Q: The target is the ribonuclease P protein component from Sphingobacteriaceae: MNTFKKEERLCSKKLIGELLQNGSSFLVYPFRVVWVNQPADLPRPFPAQILISVSKKRFKRANKRNYIKRLVREAYRVNKQEFLYHSLEEQNMAVAFMCSYIGNEIFTYTELEKKLKLLLERLKKEVVKSLPKV

The starting design is an 80-residue minibinder: GYAGLTLDQYEAIIKEFIRTGKTPLAEVLMFNEAFWDNVGAIKDLSEEQIARAEYIADLAAAEVKRAREQERRENLRRNQ

A model of the two together, with the target as the first chain:
């Protein structure tokens, strides 16, 4: 059962600010990712919180931005458990990230899903690499 | 600014920032925002151009980290 609940969405303005000021970033075109570790010392219902963003500069009409967001949400919903959550839960880690669509053309769902899977694998590796080894 | 440059120019600039290790955080962040705007504006990126942009993004992320640490150390020194 693949769900996407409110608690999986990054909504805290404080956390978004922290992410924008101090987050680590990478590119898996057409996605720009900015991410931060979240503290693991408190129970969390989900190991990740995501904010999906689409550029108003490149997509001036809201219906196009909303369409892209829907595609990204669906690709995330069906892939997050296998490609991100399982590893984070095994490592007792949590992450907050912004997934920004920066391309100026709309990918097909198939290509977008392919790139999102690569993005989740990269994020998984980056979060694990950030662990202190002492 | 850094608006409207080629991928080759962005790569050369970020490599120079890394080589000197002295570029202030504000300038690195200004470079980074211009680079992201540029990547988003390029139509019909080839596979090679995508890989190049991804590499430059990694260099920029490393340089942002270096510049943040330098600014953090500078702020601590002032507070002593």
């Amino acid at each position: 059962m693949n769900t996407f609940k409110k608690e999986e969405r990054l909504c805290s303005k404080k956390l978004i600010g922290e992410l924008l000021q101090n987050g680590s970033s990478f590119l898996v075109y057409p996605f720009r990712v900015v991410w931060v570790n979240q503290p693991a010392d408190l129970p969390r219902p989900f190991p990740a919180q995501i904010l999906i963003s689409v550029s108003k500069k490149r997509f001036k009409r809201a219906n196009k931005r909303n369409y892209i967001k829907r595609l990204v949400r669906e690709a995330y919903r069906v892939n997050k458990q296998e490609f991100l959550y399982h590893s984070l839960e095994e490592q007792n880690m949590a992450v907050a990230f912004m997934c920004s669509y920066i391309g100026n053309e709309i990918f097909t769902y198939t290509e977008l899903e392919k790139k999102l899977k690569l993005l989740l694998e990269r994020l998984k590796k980056e979060v694990v690499k950030s662990l202190p080894k002492v | 600014g850094y608006a409207g440059l080629t991928l080759d120019q962005y790569e050369a600039i970020i490599k120079e920032f890394i080589r000197t290790g002295k570029t202030p955080l504000a300038e690195v962040l200004m470079f980074n925002e211009a680079f992201w705007d540029n990547v988003g504006a390029i139509k019909d990126l080839s596979e090679e151009q995508i890989a190049r942009a991804e590499y430059i993004a990694d260099l920029a992320a490393a340089e942002v980290k270096r510049a943040r640490e330098q600014e953090r150390r500078e702020n601590l020194r002032r507070n002593q």

How does it sit?

A: All structures and outcomes here are computed predictions, not measurements. I'll mark target residues as such; the rest are the binder's.

On helix 2, Trp36 rests against target Leu27, Arg32 and Ile102, while Glu33 and Asp37 form salt bridges. Val39, loop residue Leu45 and helix 3's Ile50 gather around target Tyr29. Helix 3 also supplies polar contacts through Glu54, Asp58 and Arg68. Each step is compared with the baseline, the best design so far, and only improvements carry forward.

Q: Is Ala57Ile/Asp58Gln a stronger or weaker binder than the start?

A: Far weaker, by prediction. Ala57 lies against target Leu27, and Asp58 pairs with target Arg122. Crowding or lost charge could be responsible, but the variant has no reliable pose to inspect.

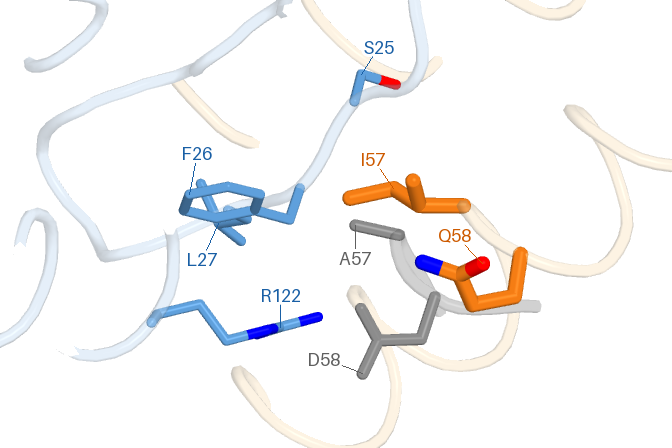
Ala57Ile/Asp58Gln near target Leu27 and Arg122, with old side chains gray, new ones orange and target residues blue. In every panel, a dashed line is a polar contact in that particular model; the description keeps to bonds found in a majority of the models.

Q: How does Glu33Val/Asp58Pro stack up?

A: Far behind in predicted binding. Both mutations remove acids that pair with target arginines, and proline may also disrupt helix 3. The binder's placement becomes uncertain.

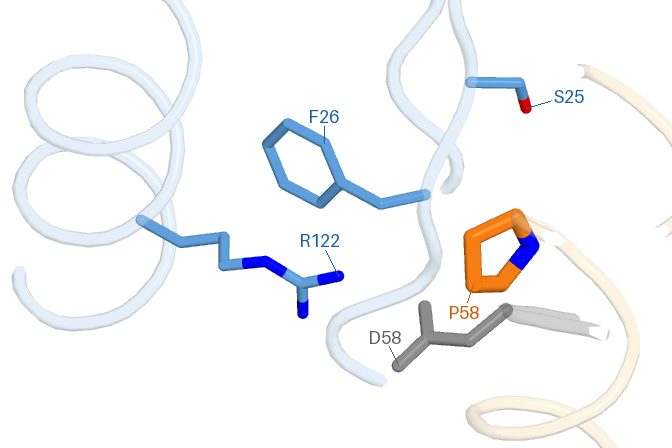
Asp58Pro near target Ser25, Phe26 and Arg122.

Q: Is binding preserved with Asp37Thr/Arg68His?

A: No, it's predicted to fall. Thr37 loses the salt bridge to target Lys57. His68 only grazes target Gln21, whereas arginine hydrogen-bonds to the target backbone from Gln21 to Gly23. Glu33's salt bridge also disappears.

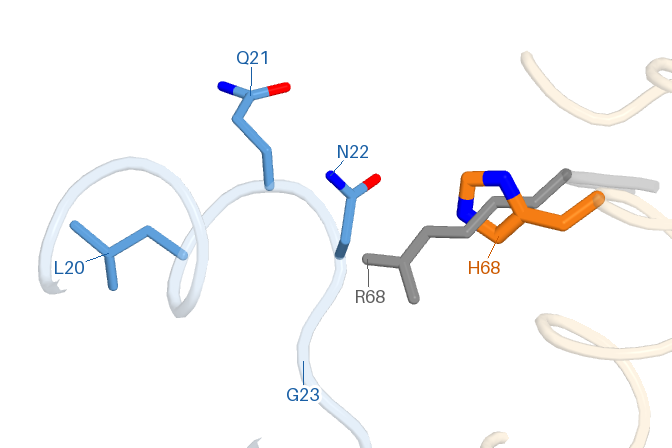
Arg68His near target Gln21, Asn22 and Gly23.

Q: Which describes Asn32Gln/Glu74Arg, stronger or weaker?

A: Stronger, as modelled, so it becomes the baseline. On helix 2, Asn32 merely brushes target Arg32, while the longer glutamine hydrogen-bonds to target Ser25. Position 74 on helix 3 has no lasting contact either way, though neither mutation is tested alone.

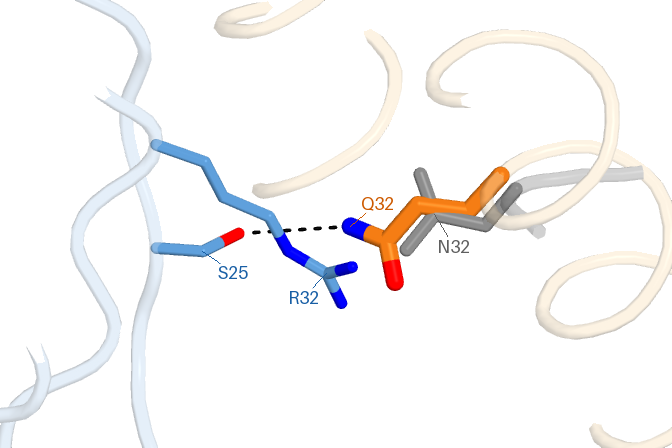
Asn32Gln near target Ser25 and Arg32.

Q: How does Gln32His/Glu33Tyr compare?

A: It's predicted to fall far behind. Histidine keeps the bond to target Ser25, but neutral tyrosine cannot replace the salt bridge to target Arg32, a plausible cost. Ile42 also loses a backbone hydrogen bond to target Asn104.

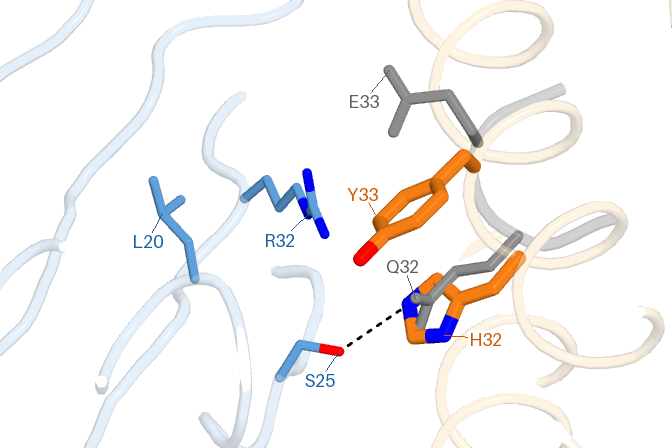
Gln32His/Glu33Tyr near target Ser25 and Arg32.

Q: Does binding survive Ile50Val/Ala53Glu?

A: It's predicted to drop sharply, leaving no dependable pose. Valine may cover target Tyr29 less well than isoleucine, and glutamate adds charge where helix 3's Ala53 skims hydrophobic target Leu27.

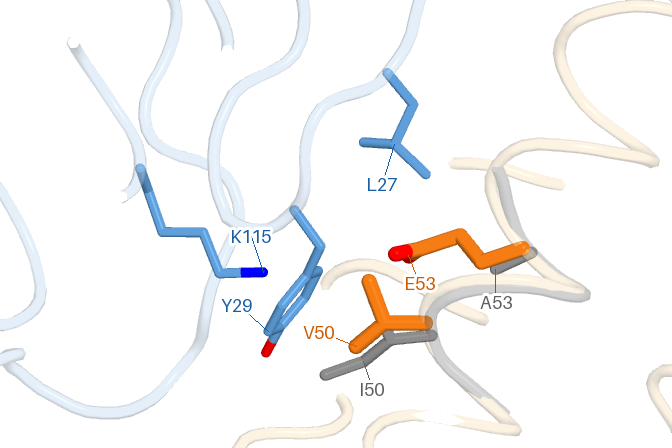
Ile50Val/Ala53Glu overlaid on the earlier pose, near target Leu27, Tyr29 and Lys115.

Q: Is Trp36Glu/Arg68Leu stronger or weaker?

A: Much weaker, by prediction. Glu36 forms a salt bridge with target Arg32, but Glu33 loses its own, and tryptophan's packing against target Leu27 and Ile102 goes. Leucine's side chain cannot donate Arg68's hydrogen bonds.

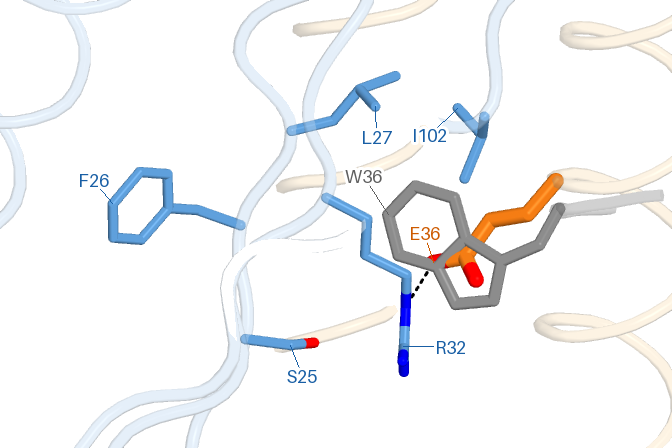
Trp36Glu near target Leu27, Arg32 and Ile102.

Q: Where does Phe17Met/Asn75Arg stand?

A: Roughly level in predicted binding, so the baseline stays. These positions, on helices 1 and 3, have no persistent target contact before or after.

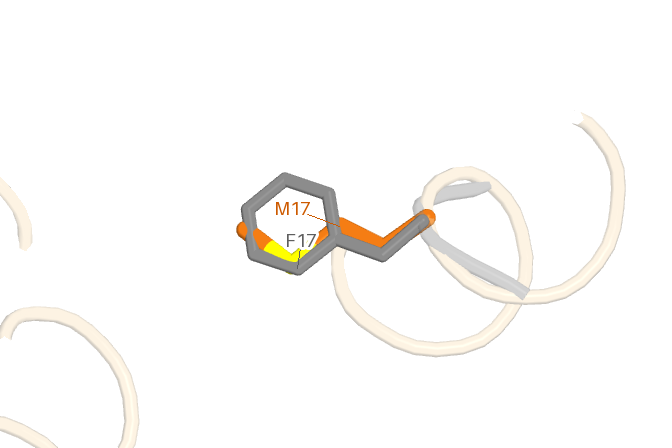
Phe17Met, with no target residue close enough to draw.

Q: Is binding maintained with Lys43Thr/Glu54Tyr?

A: No, a large loss is predicted. Loop residue Lys43 hardly meets target Asn104, but Glu54 lies against target Leu27 and hydrogen-bonds to target Tyr29's backbone. A ring may not fit there, although the variant cannot be placed reliably.

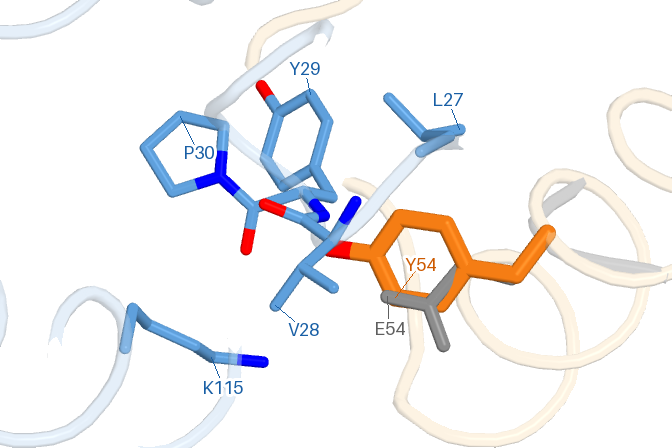
Glu54Tyr overlaid on the earlier pose, near target Leu27, Val28 and Tyr29.

Q: Does Glu33Gly/Lys43Val bind more strongly or more weakly?

A: Far more weakly, as computed. Neither new residue holds a target contact, and Ile42's backbone bond to target Asn104 goes. Losing the salt bridge to target Arg32 probably matters, and glycine may loosen helix 2.

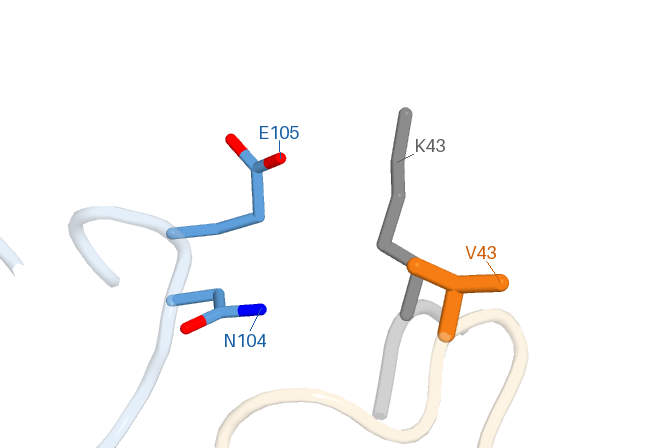
Lys43Val near target Asn104 and Glu105.

Q: How does Asp44Gly/Leu45Pro stack up?

A: Ahead in predicted binding, and both loop mutations carry forward. Proline keeps leucine's contact with target Tyr29. Gly44 brushes target Glu105, where aspartate has no steady contact. Less charge repulsion or a better loop shape could explain the gain.

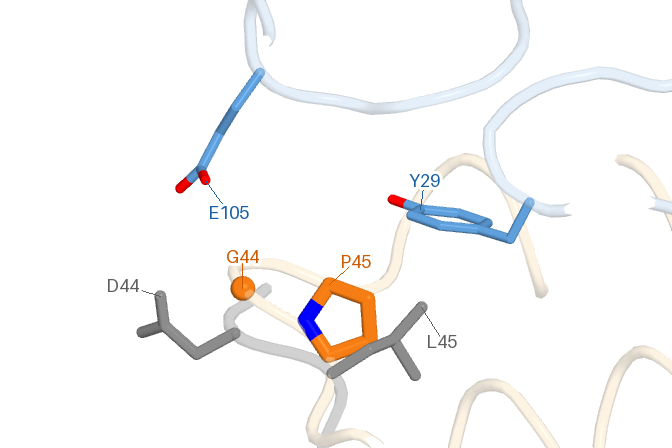
Asp44Gly/Leu45Pro near target Tyr29 and Glu105.

Q: Is binding preserved with Ile50Met/Ala57Leu?

A: No, predicted binding falls steeply. The positions still meet target Tyr29 and Leu27 respectively, but Gln32 loses its bond to target Ser25, and Arg68 those to target Asn22 and Gly23. The longer side chains may nudge the helices out of alignment.

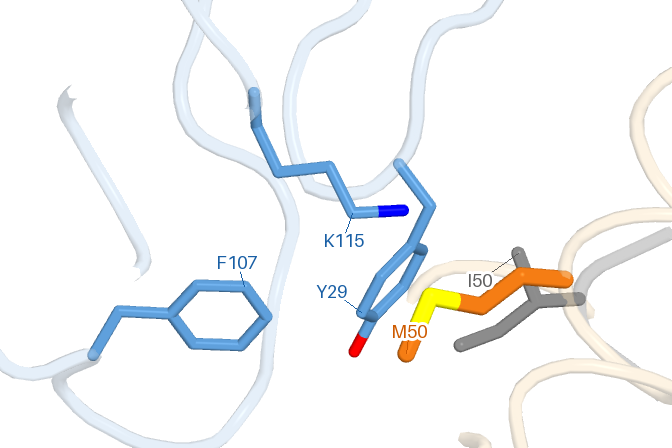
Ile50Met near target Tyr29, Phe107 and Lys115.

Q: Which describes Trp36Ile/Ile42His, stronger or weaker?

A: Far weaker, as modelled, and the binder shifts. Position 36 moves from target Leu27 and Arg32 to target Tyr29, Arg58 and Ile102. Loop position 42 trades faint contacts with target Tyr29 and Asn104 for one with target Glu105. Gln32, Asp37 and Val39 each lose an interaction.

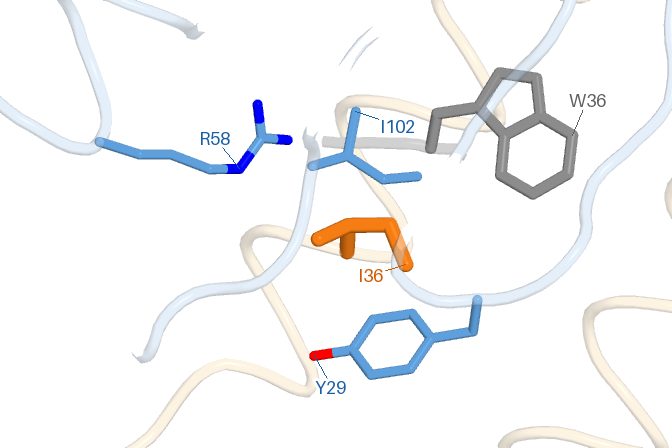
Trp36Ile near target Tyr29, Arg58 and Ile102, with the old binder overlaid on the new pose.

Q: How does Glu54Trp compare?

A: Far behind by prediction, with no trustworthy pose. This single mutation removes the carboxylate that bonds to target Tyr29's backbone. As with tyrosine here, a bulky ring seems a poor substitute.

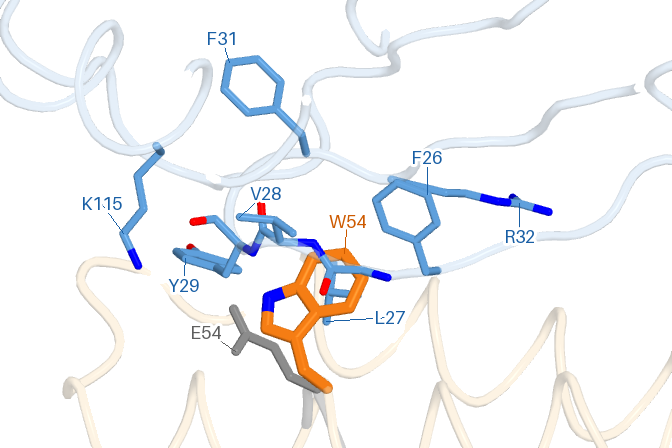
Glu54Trp overlaid on the earlier pose, near target Leu27, Val28 and Tyr29.

Q: Does binding hold with Gln32Phe/Gly44Ile?

A: Yes, predicted binding is essentially preserved, and the baseline stays. Phe32 rests against target Ser25, perhaps offsetting the lost hydrogen bond. Position 44 still just grazes target Glu105, while Ala57 loses its packing against target Leu27.

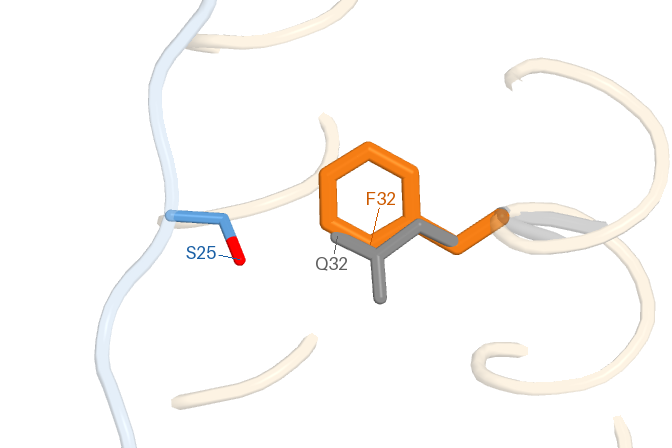
Gln32Phe near target Ser25.

Q: Is Gly40Gln/Asp58Gln stronger or weaker?

A: Weaker, by prediction. On helix 2, Gln40 gains a hydrogen bond to target Ser55 and packing against target Ile102, but positions 37 and 40 lose backbone hydrogen bonds with target Arg58. Neutral Gln58 also gives up the salt bridge to target Arg122.

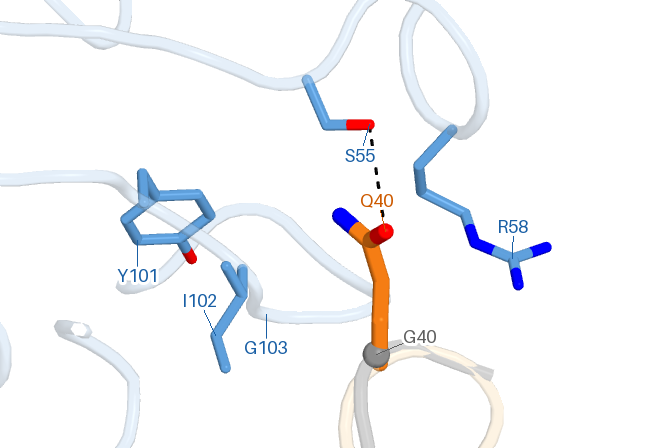
Gly40Gln near target Ser55, Arg58 and Ile102.

Q: Where does Arg68Ser stand?

A: Behind in predicted binding. Serine appears too short to reach the target backbone at Gln21, Asn22 and Gly23, so arginine's hydrogen bonds and packing go unreplaced.

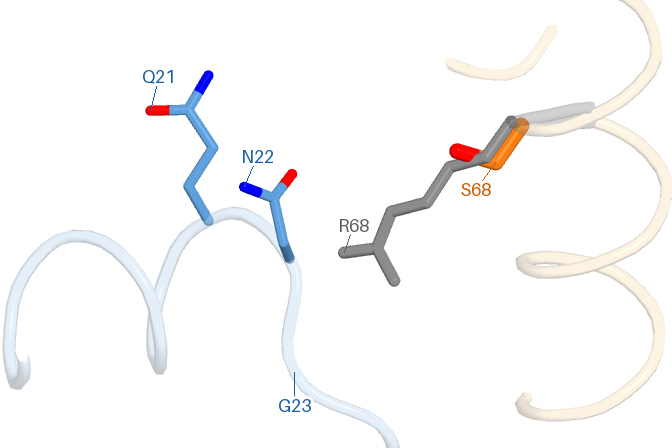
Arg68Ser near target Gln21, Asn22 and Gly23.

Q: Is binding retained with Gly40Tyr/Arg68Met?

A: No, it's expected to fall greatly, and no clear pose emerges. Tyrosine may obstruct Gly40's close approach to target Arg58 and Asn104, while methionine lacks arginine's hydrogen-bond donors.

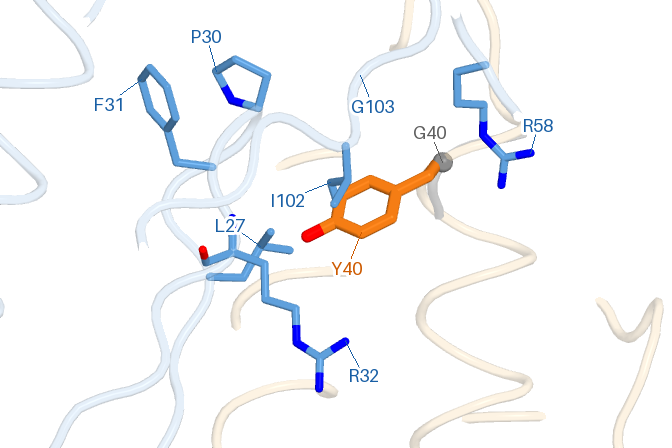
Gly40Tyr overlaid on the earlier pose, near target Arg32, Arg58 and Ile102.

Q: Is Trp36Ile alone stronger or weaker?

A: Stronger, as predicted, and it carries forward. Tryptophan meets target Leu27 and Arg32; isoleucine meets target Arg32 and Ile102. Gln32 gains a hydrogen bond to target Arg32, perhaps because the smaller neighbour leaves room. The loss with Trp36Ile/Ile42His therefore points to His42, alone or in combination.

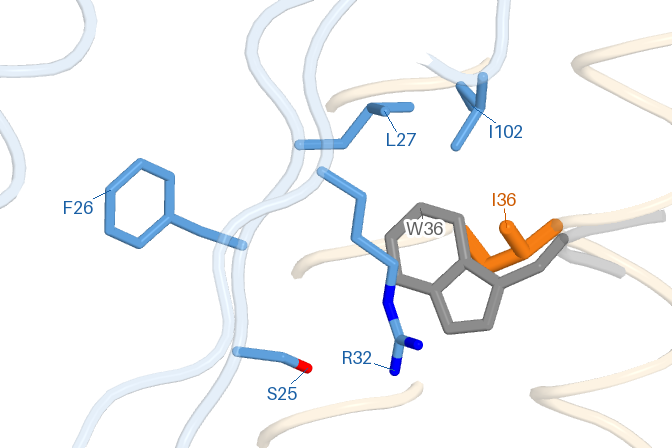
Trp36Ile near target Leu27, Arg32 and Ile102.

Q: Which design is best overall?

A: Asn32Gln/Trp36Ile/Asp44Gly/Leu45Pro/Glu74Arg, with a confidently modelled interface and far better predicted binding than the start: GYAGLTLDQYEAIIKEFIRTGKTPLAEVLMFQEAFIDNVGAIKGPSEEQIARAEYIADLAAAEVKRAREQERRRNLRRNQ

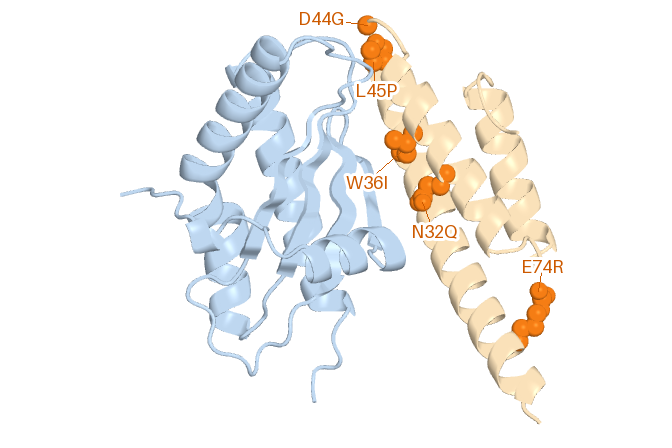
The final complex, with the target pale blue, the binder pale orange and side chains that differ from the start as orange spheres.

Q: What does this target want from a binder?

A: The predictions favor compact hydrophobic side chains over target Leu27, Tyr29 and Ile102, supplied by Ile36, Val39, Pro45, Ile50 and Ala57. They also favor keeping Gly40, in a stretch whose backbone bonds to target Asn104.

Around that core, they favor Glu54 and Arg68 for hydrogen bonds to the target backbone, each supported by a single mutation. Asp37 pairs with target Lys57 and Arg58, and Asp58 with target Arg122. Gln32 bonds to target Ser25 and Arg32, though phenylalanine appears tolerated there. Glu33 seems worth keeping, although its salt bridge is not among the final contacts.

They disfavor aromatic rings at 54 and a short side chain at 68. Paired mutations, where blame is less certain, also argue against enlarging 40 or 57, putting histidine at 42, or removing the acids at 33, 37 and 58.